# Minibinder mutations against a Phycisphaerae minor tail protein

The target is the minor tail protein of a Phycisphaerae bacterium, possibly just one domain of it.

Target sequence: MANATKVSGTEVQASMIGLDVYMVQIVLGGTESQPVTLDTGFRSVAHVQATWADADIDAGAPIVTVSSGGVLSIESTADITGSGNSVWVLVFGYRG

Starting binder sequence: GKEEVAQMLKDLADFVADAIRQAEERIASSGGEDRKFFTILHMGLVDIQENIARLTLKLKLRPMNEAKLEAMKKDINALKNSAEFKLSLIQQ

Predicted structure:
Amino acid sequence: MANATKVSGTEVQASMIGLDVYMVQIVLGGTESQPVTLDTGFRSVAHVQATWADADIDAGAPIVTVSSGGVLSIESTADITGSGNSVWVLVFGYRG
Amino acid sequence: GKEEVAQMLKDLADFVADAIRQAEERIASSGGEDRKFFTILHMGLVDIQENIARLTLKLKLRPMNEAKLEAMKKDINALKNSAEFKLSLIQQ
């Protein structure tokens, strides 16, 4: 699995007592290049939101799988083509 | 059916609009890192709102079969769970 390419200038993060949040837009290529991985740096993930950033995507919401150590695996629900598809990913959890 | 999905979208849109207003109140009353945290929650809710609008347009303009309606329900429920999670944090 290849690491997700992050869209420049989209990364933000903050902390509140007891919870951290991280938001980034990533590139999700065609189905042959999926899944991609995103290392959040979180020790554990409490919640994740993934949505298509582009209006032209004719597929269901991206599928996110959380593995141990805060690494996300992201893929589409249907065949998509091209290299310009992007996904907003929002992660809540606890950093190390 | 199509009417059920339309109602789900309307209900979720109302819920998210209210959550956005509450997020804006928390941003206005917060400073520092807390304000940044609620700003990111607000960004996430606005993204959900945009996706609700996209799904609503898709439902209205595209041919629908039961498989597509079921997939749309799954997407709506995922957005709903995410909005509920964010609202729970806003209300702490």

All structures and binding effects here are computational predictions, not experimental measurements.

## Trial 1

What happens to binding when the binder mutates E to D at position 33, F to L at 37, I to V at 40 and F to A at 85?

Result: Predicted binding becomes far weaker, with no reliable pose. In the parent, the binder's F37 and I40 in helix 2 cover a largely hydrophobic target patch including A14 and V21, and F85 in helix 3 meets target H47 and F92. Shrinking four side chains together probably removes too much packing.

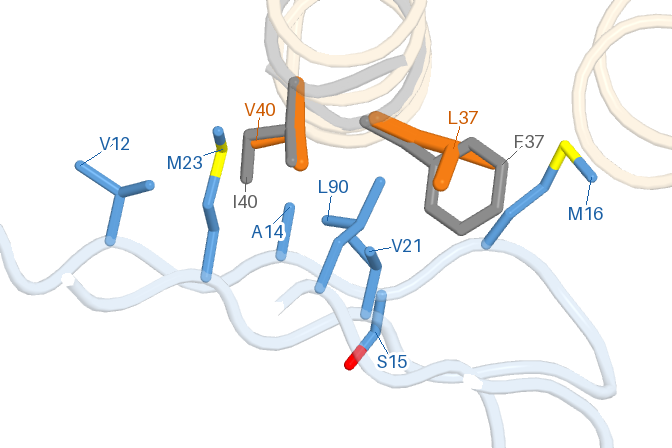
I to V at 40 and F to L at 37, overlaid on the parent's pose near target A14 and V21, with old side chains gray, new ones orange and target residues blue. Only one of the repeated predictions is pictured each time, with dashes for its possible hydrogen bonds; the text follows the consensus of the predictions, so the two can differ.

## Trial 2

Do K to R at position 74 and A to Q at 78 compromise binding?

Result: They don't; they are predicted to strengthen it, and this variant becomes the parent. Both lie in helix 3. Position 74 has no consistent target contact before or after, and Q78 only grazes target A61, so the contacts leave the gain largely unexplained.

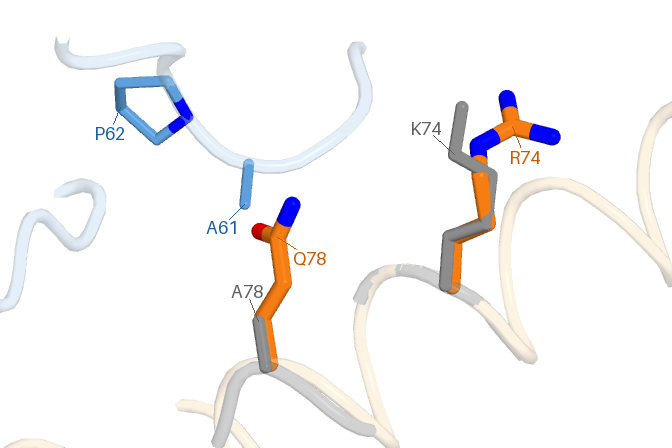
A to Q at 78 and K to R at 74, with target A61 and P62.

## Trial 3

Will the variant with D to T at position 75 and F to Y at 85 bind worse?

Result: Yes, far worse in the prediction, which finds no convincing placement. The parent's D75, in helix 3, packs against target G60 and A61 and hydrogen bonds to the A61 backbone. Threonine may not reach that backbone, though neither mutation is isolated.

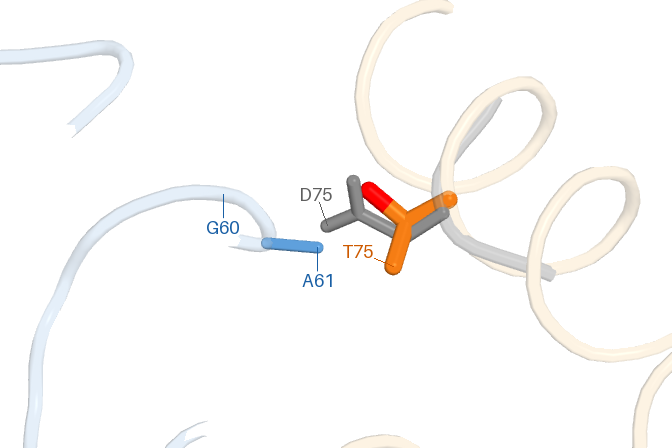
D to T at 75, overlaid on the parent's pose beside target G60 and A61.

## Trial 4

Is binding gained or reduced with Q to Y at position 78 and F to E at 85?

Result: Greatly reduced, as modelled, leaving the pose uncertain. Tyrosine adds bulk where glutamine just brushes target A61. Glutamate replaces the ring lying against target H47 and F92, a plausibly costly place for a charge.

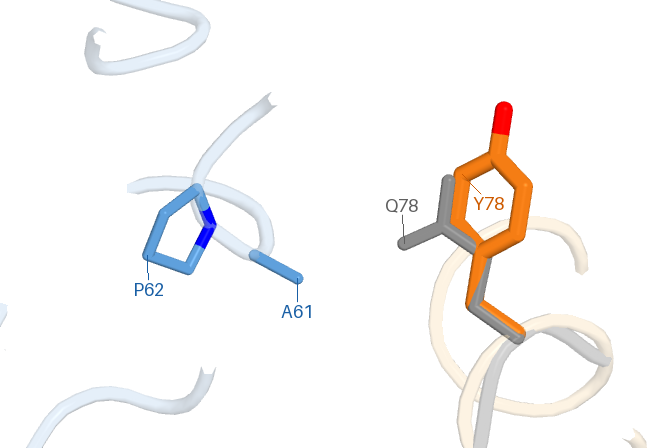
Q to Y at 78, overlaid on the parent's pose near target A61 and P62.

## Trial 5

What consequence do D to N at position 47 and R to K at 62 have?

Result: Predicted binding becomes stronger, and both mutations carry forward. Binder N47, in helix 2, gives up aspartate's hydrogen bonds to target Q49 and T51 but packs against T51 and W88. The binder's loop residue K62 keeps the salt bridge to target D58, and binder N51 gains a hydrogen bond to the target's W52 backbone. A neutral amide may suit this uncharged surface better than a carboxylate.

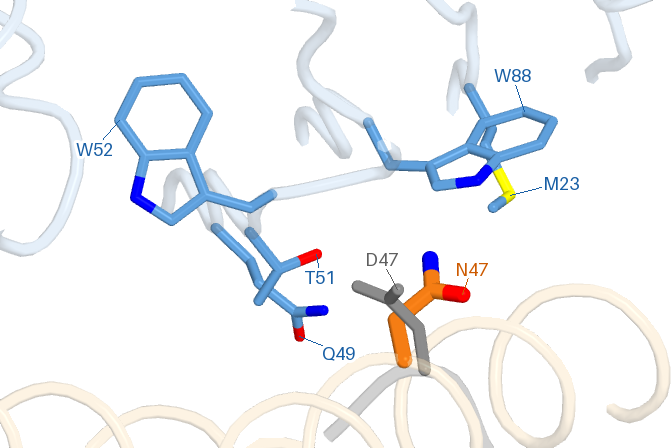
D to N at 47, with target Q49, T51 and W88.

## Trial 6

Is binding compromised by K to R at position 62, N to S at 81, K to T at 86 and L to K at 89?

Result: No, it is predicted to strengthen, giving a new parent. The restored R62 still pairs with target D58. In helix 3, T86 keeps target F92 but loses lysine's hydrogen bond to Q49, K89 keeps target L19 but leaves F92, and position 81 still skims target H47. Binder Q78 gains a hydrogen bond to the target's P62 backbone, which may help, but no single mutation can be credited.

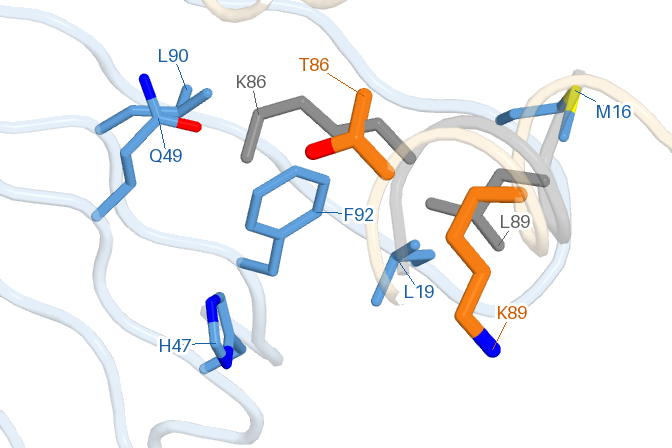
K to T at 86 and L to K at 89, with target L19, Q49 and F92.

## Trial 7

Will E to G at position 33, F to L at 38, I to A at 48 and F to S at 85 make binding worse?

Result: Yes, the prediction is far worse and yields no dependable pose. These four binder residues rest on target A14 and S15, M16, Q49, and H47 and F92, respectively. Every replacement is smaller, probably thinning the interface in several places.

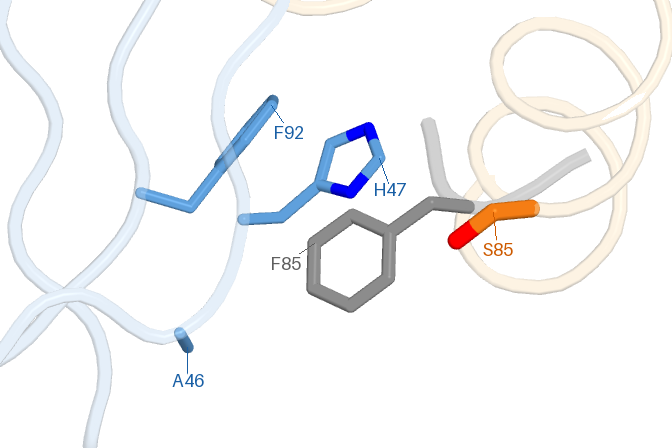
F to S at 85, with target A46, H47 and F92.

## Trial 8

Is binding gained or reduced with G to L at position 44 and S to Y at 81?

Result: Predicted binding is sharply reduced. The backbone of binder G44 hydrogen bonds to target Q49. Leucine trades that bond for packing on target M23, Q49 and L90, while Y81 rests on target H47. Despite the added packing, the bulk may keep the helices from seating closely.

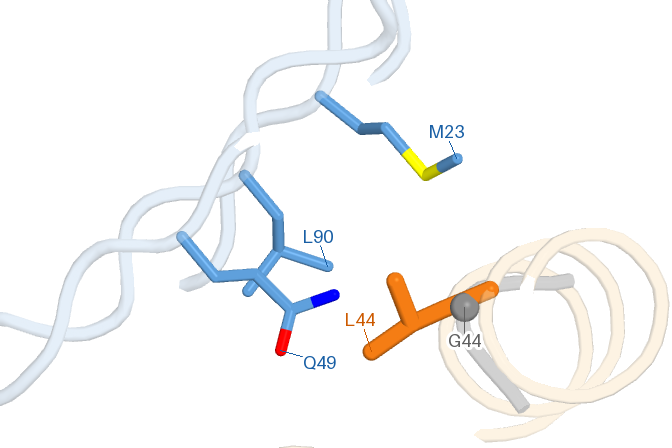
G to L at 44, with target M23, Q49 and L90.

## Trial 9

What do I to D at position 40 and N to R at 47 do to binding?

Result: It becomes far weaker in the model, with no trustworthy pose. Aspartate brings a charge to where isoleucine covers target V12, Q13, A14 and V21, and arginine brings a long charged chain to the site by target T51 and W88. Either could be responsible.

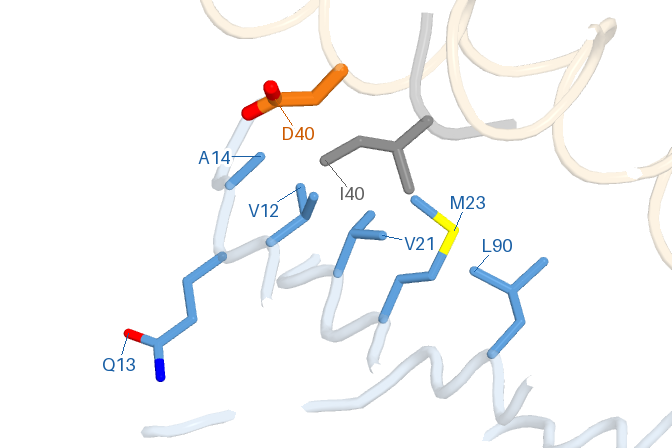
I to D at 40, with target V12, Q13, A14 and V21.

## Trial 10

Do K to G at position 58 and F to R at 85 compromise binding?

Result: Yes, predicted binding is severely compromised. Glycine in helix 2 loses lysine's salt bridge to target D79, its packing on I57 and D58, and its hydrogen bond to the D58 backbone. Binder R85 hydrogen bonds to target H47 but leaves F92. That new bond seems poor compensation for both losses.

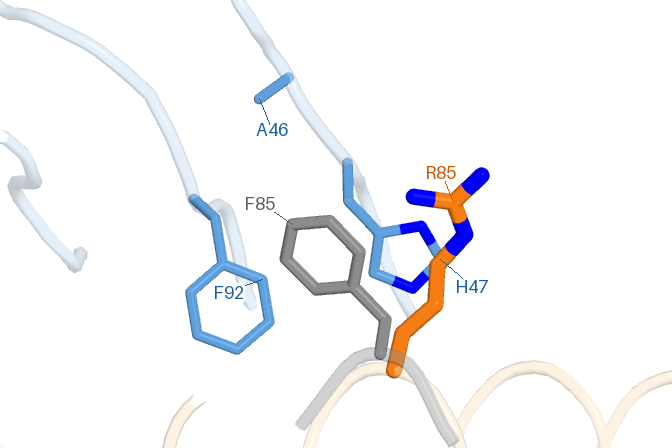
F to R at 85, with target H47 and F92.

## Trial 11

Is the variant with L to Y at position 41 and I to F at 48 going to bind worse?

Result: Yes, it is expected to bind far worse. Binder Y41 keeps target F92 but loses V21, while F48 extends from target Q49 to T51. Hydrogen bonds from binder G44, K58 and Q78 disappear, suggesting that the larger rings on helix 2 shift the whole fit.

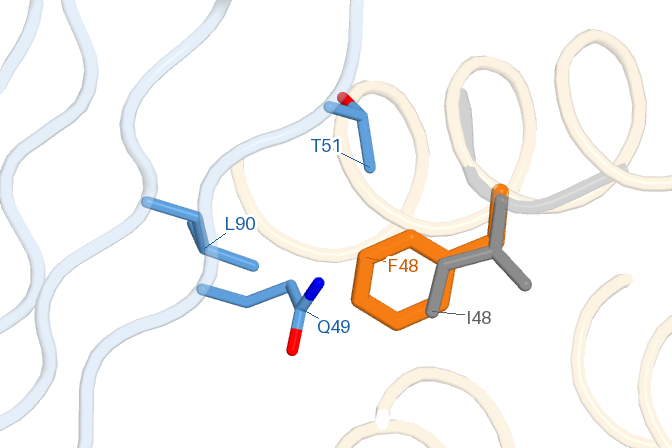
I to F at 48, with target Q49, T51 and L90.

## Trial 12

Is binding gained or reduced with E to L at position 33 and I to S at 40?

Result: Heavily reduced, by prediction. Binder L33 loses glutamate's hydrogen bond to the target's S15 backbone. Small, polar S40 only brushes target V12, A14 and V21, which isoleucine covers well. Underfilling this hydrophobic patch is the likelier cause.

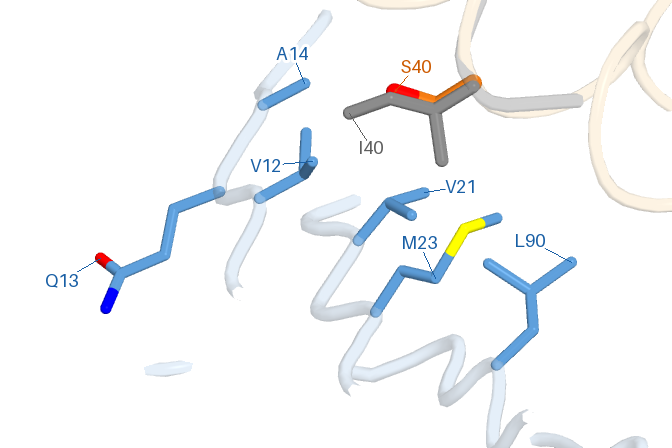
I to S at 40, with target V12, A14, V21 and M23.

## Trial 13

What consequence do R to Y at position 54 and F to Y at 85 have?

Result: Essentially none is predicted, and the parent stays. Binder Y54, in helix 2, packs on target A55 in place of arginine's hydrogen bonds to the A55 and D56 backbone. Y85 preserves the ring contacts with target H47 and F92. This tolerance points to position 75 as the problem in trial 3, although that parent differs.

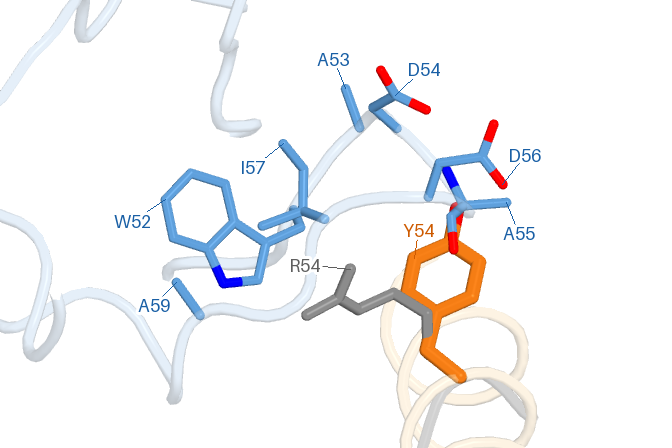
R to Y at 54, with target W52, A55 and D56.

## Trial 14

Is binding compromised by E to D at position 33, I to E at 40, F to H at 85 and K to F at 89?

Result: Yes, badly, in a prediction that cannot place the binder with confidence. Glutamate at 40 again puts a charge by target V12 and V21, and histidine offers target F92 a smaller, more polar ring. Both are plausible causes, but the other two mutations could contribute.

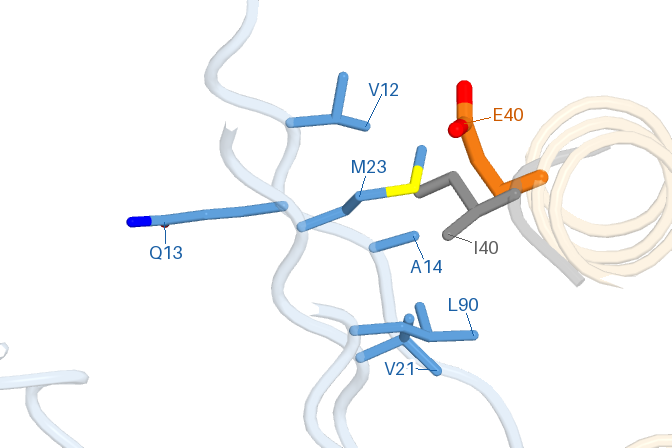
I to E at 40, with target V12, A14 and V21.

## Trial 15

Will the variant with E to K at position 33 and S to K at 82 bind worse?

Result: No, about equally in the model, so the parent is kept. Binder K33 loses the hydrogen bond to target S15 and makes only slight contact. In helix 3, K82 swaps serine's bond to target H47 for bonds to Q49, A50 and T51. Gains and losses may cancel.

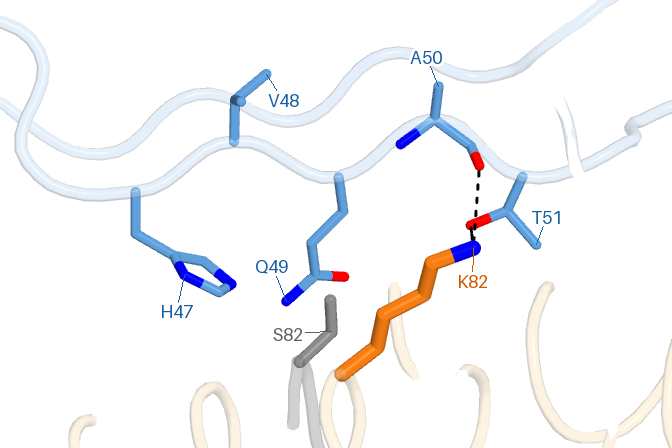
S to K at 82, with target H47, Q49, A50 and T51.

## Trial 16

Is binding gained or reduced with E to M at position 33 and F to M at 37?

Result: Neither; predicted binding is about unchanged, and the parent remains. Binder M33 packs on target A14 and S15 without the hydrogen bond. M37 reaches the same target residues as phenylalanine: A14, S15, M16, L19 and V21. Hydrophobic coverage seems to matter more here than aromaticity.

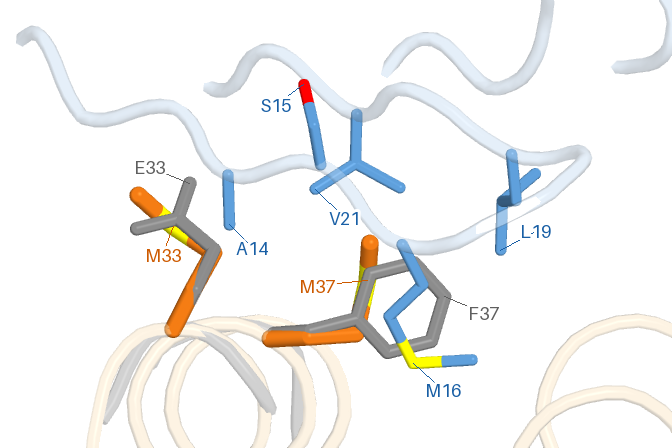
F to M at 37 and E to M at 33, with target A14, S15, M16, L19 and V21.

## Trial 17

How do S to N at position 82 and T to Q at 86 affect binding?

Result: Predicted binding becomes weaker. Binder N82 keeps serine's contacts, and Q86 adds packing on target L90 and a hydrogen bond to Q49. However, binder G44 loses its own bond to target Q49, and binder F37 leaves target A14 and S15. The longer side chains may displace helix 2.

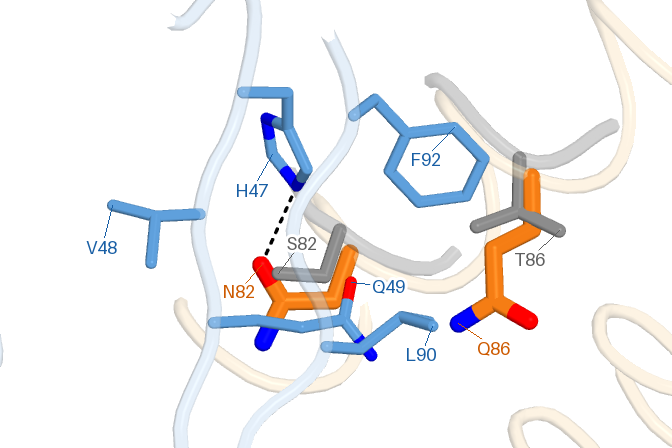
S to N at 82 and T to Q at 86, with target H47, Q49, L90 and F92.

## What this target wants

The best design comes from trial 6 and is predicted to bind far better than the start, with a confidently modelled interface. It carries D to N at position 47, K to R at 74, A to Q at 78, N to S at 81, K to T at 86 and L to K at 89.

Final binder sequence: GKEEVAQMLKDLADFVADAIRQAEERIASSGGEDRKFFTILHMGLVNIQENIARLTLKLKLRPMNEAKLEAMKRDINQLKSSAEFTLSKIQQ

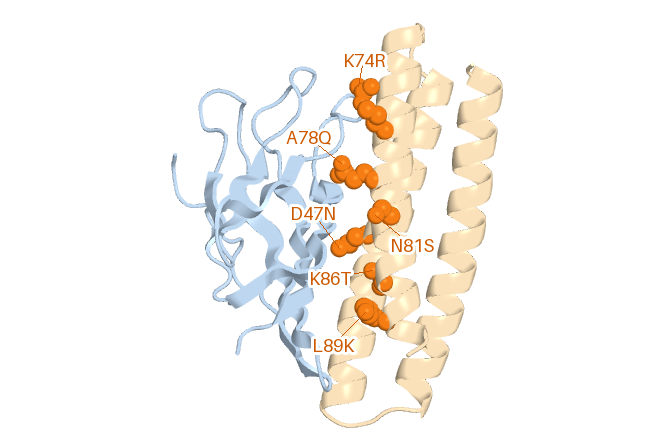
The final complex, with the target pale blue, the binder pale orange and side chains that differ from the start as orange spheres.

The predictions favor hydrophobic coverage of the target's strands: F or M at binder position 37 over target M16, L19 and V21, I at 40 over V12 and V21, and F or Y at 85 against H47 and F92. Near target Q49 they favor a close fit, with binder G44, L41 and I48 left as they are and neutral N47 beside target W88.

At the target's loops, they favor keeping binder K58 for target D79, R or K at 62 for target D58, and D75 and Q78 for backbone hydrogen bonds. Positions 33 and 54 appear more forgiving.

Since mutations come in groups, the warnings are inferences: avoid smaller or charged residues at 40 and 85, and extra bulk at 41, 44 and 48. Added contacts do not ensure better predicted binding when they disturb existing ones.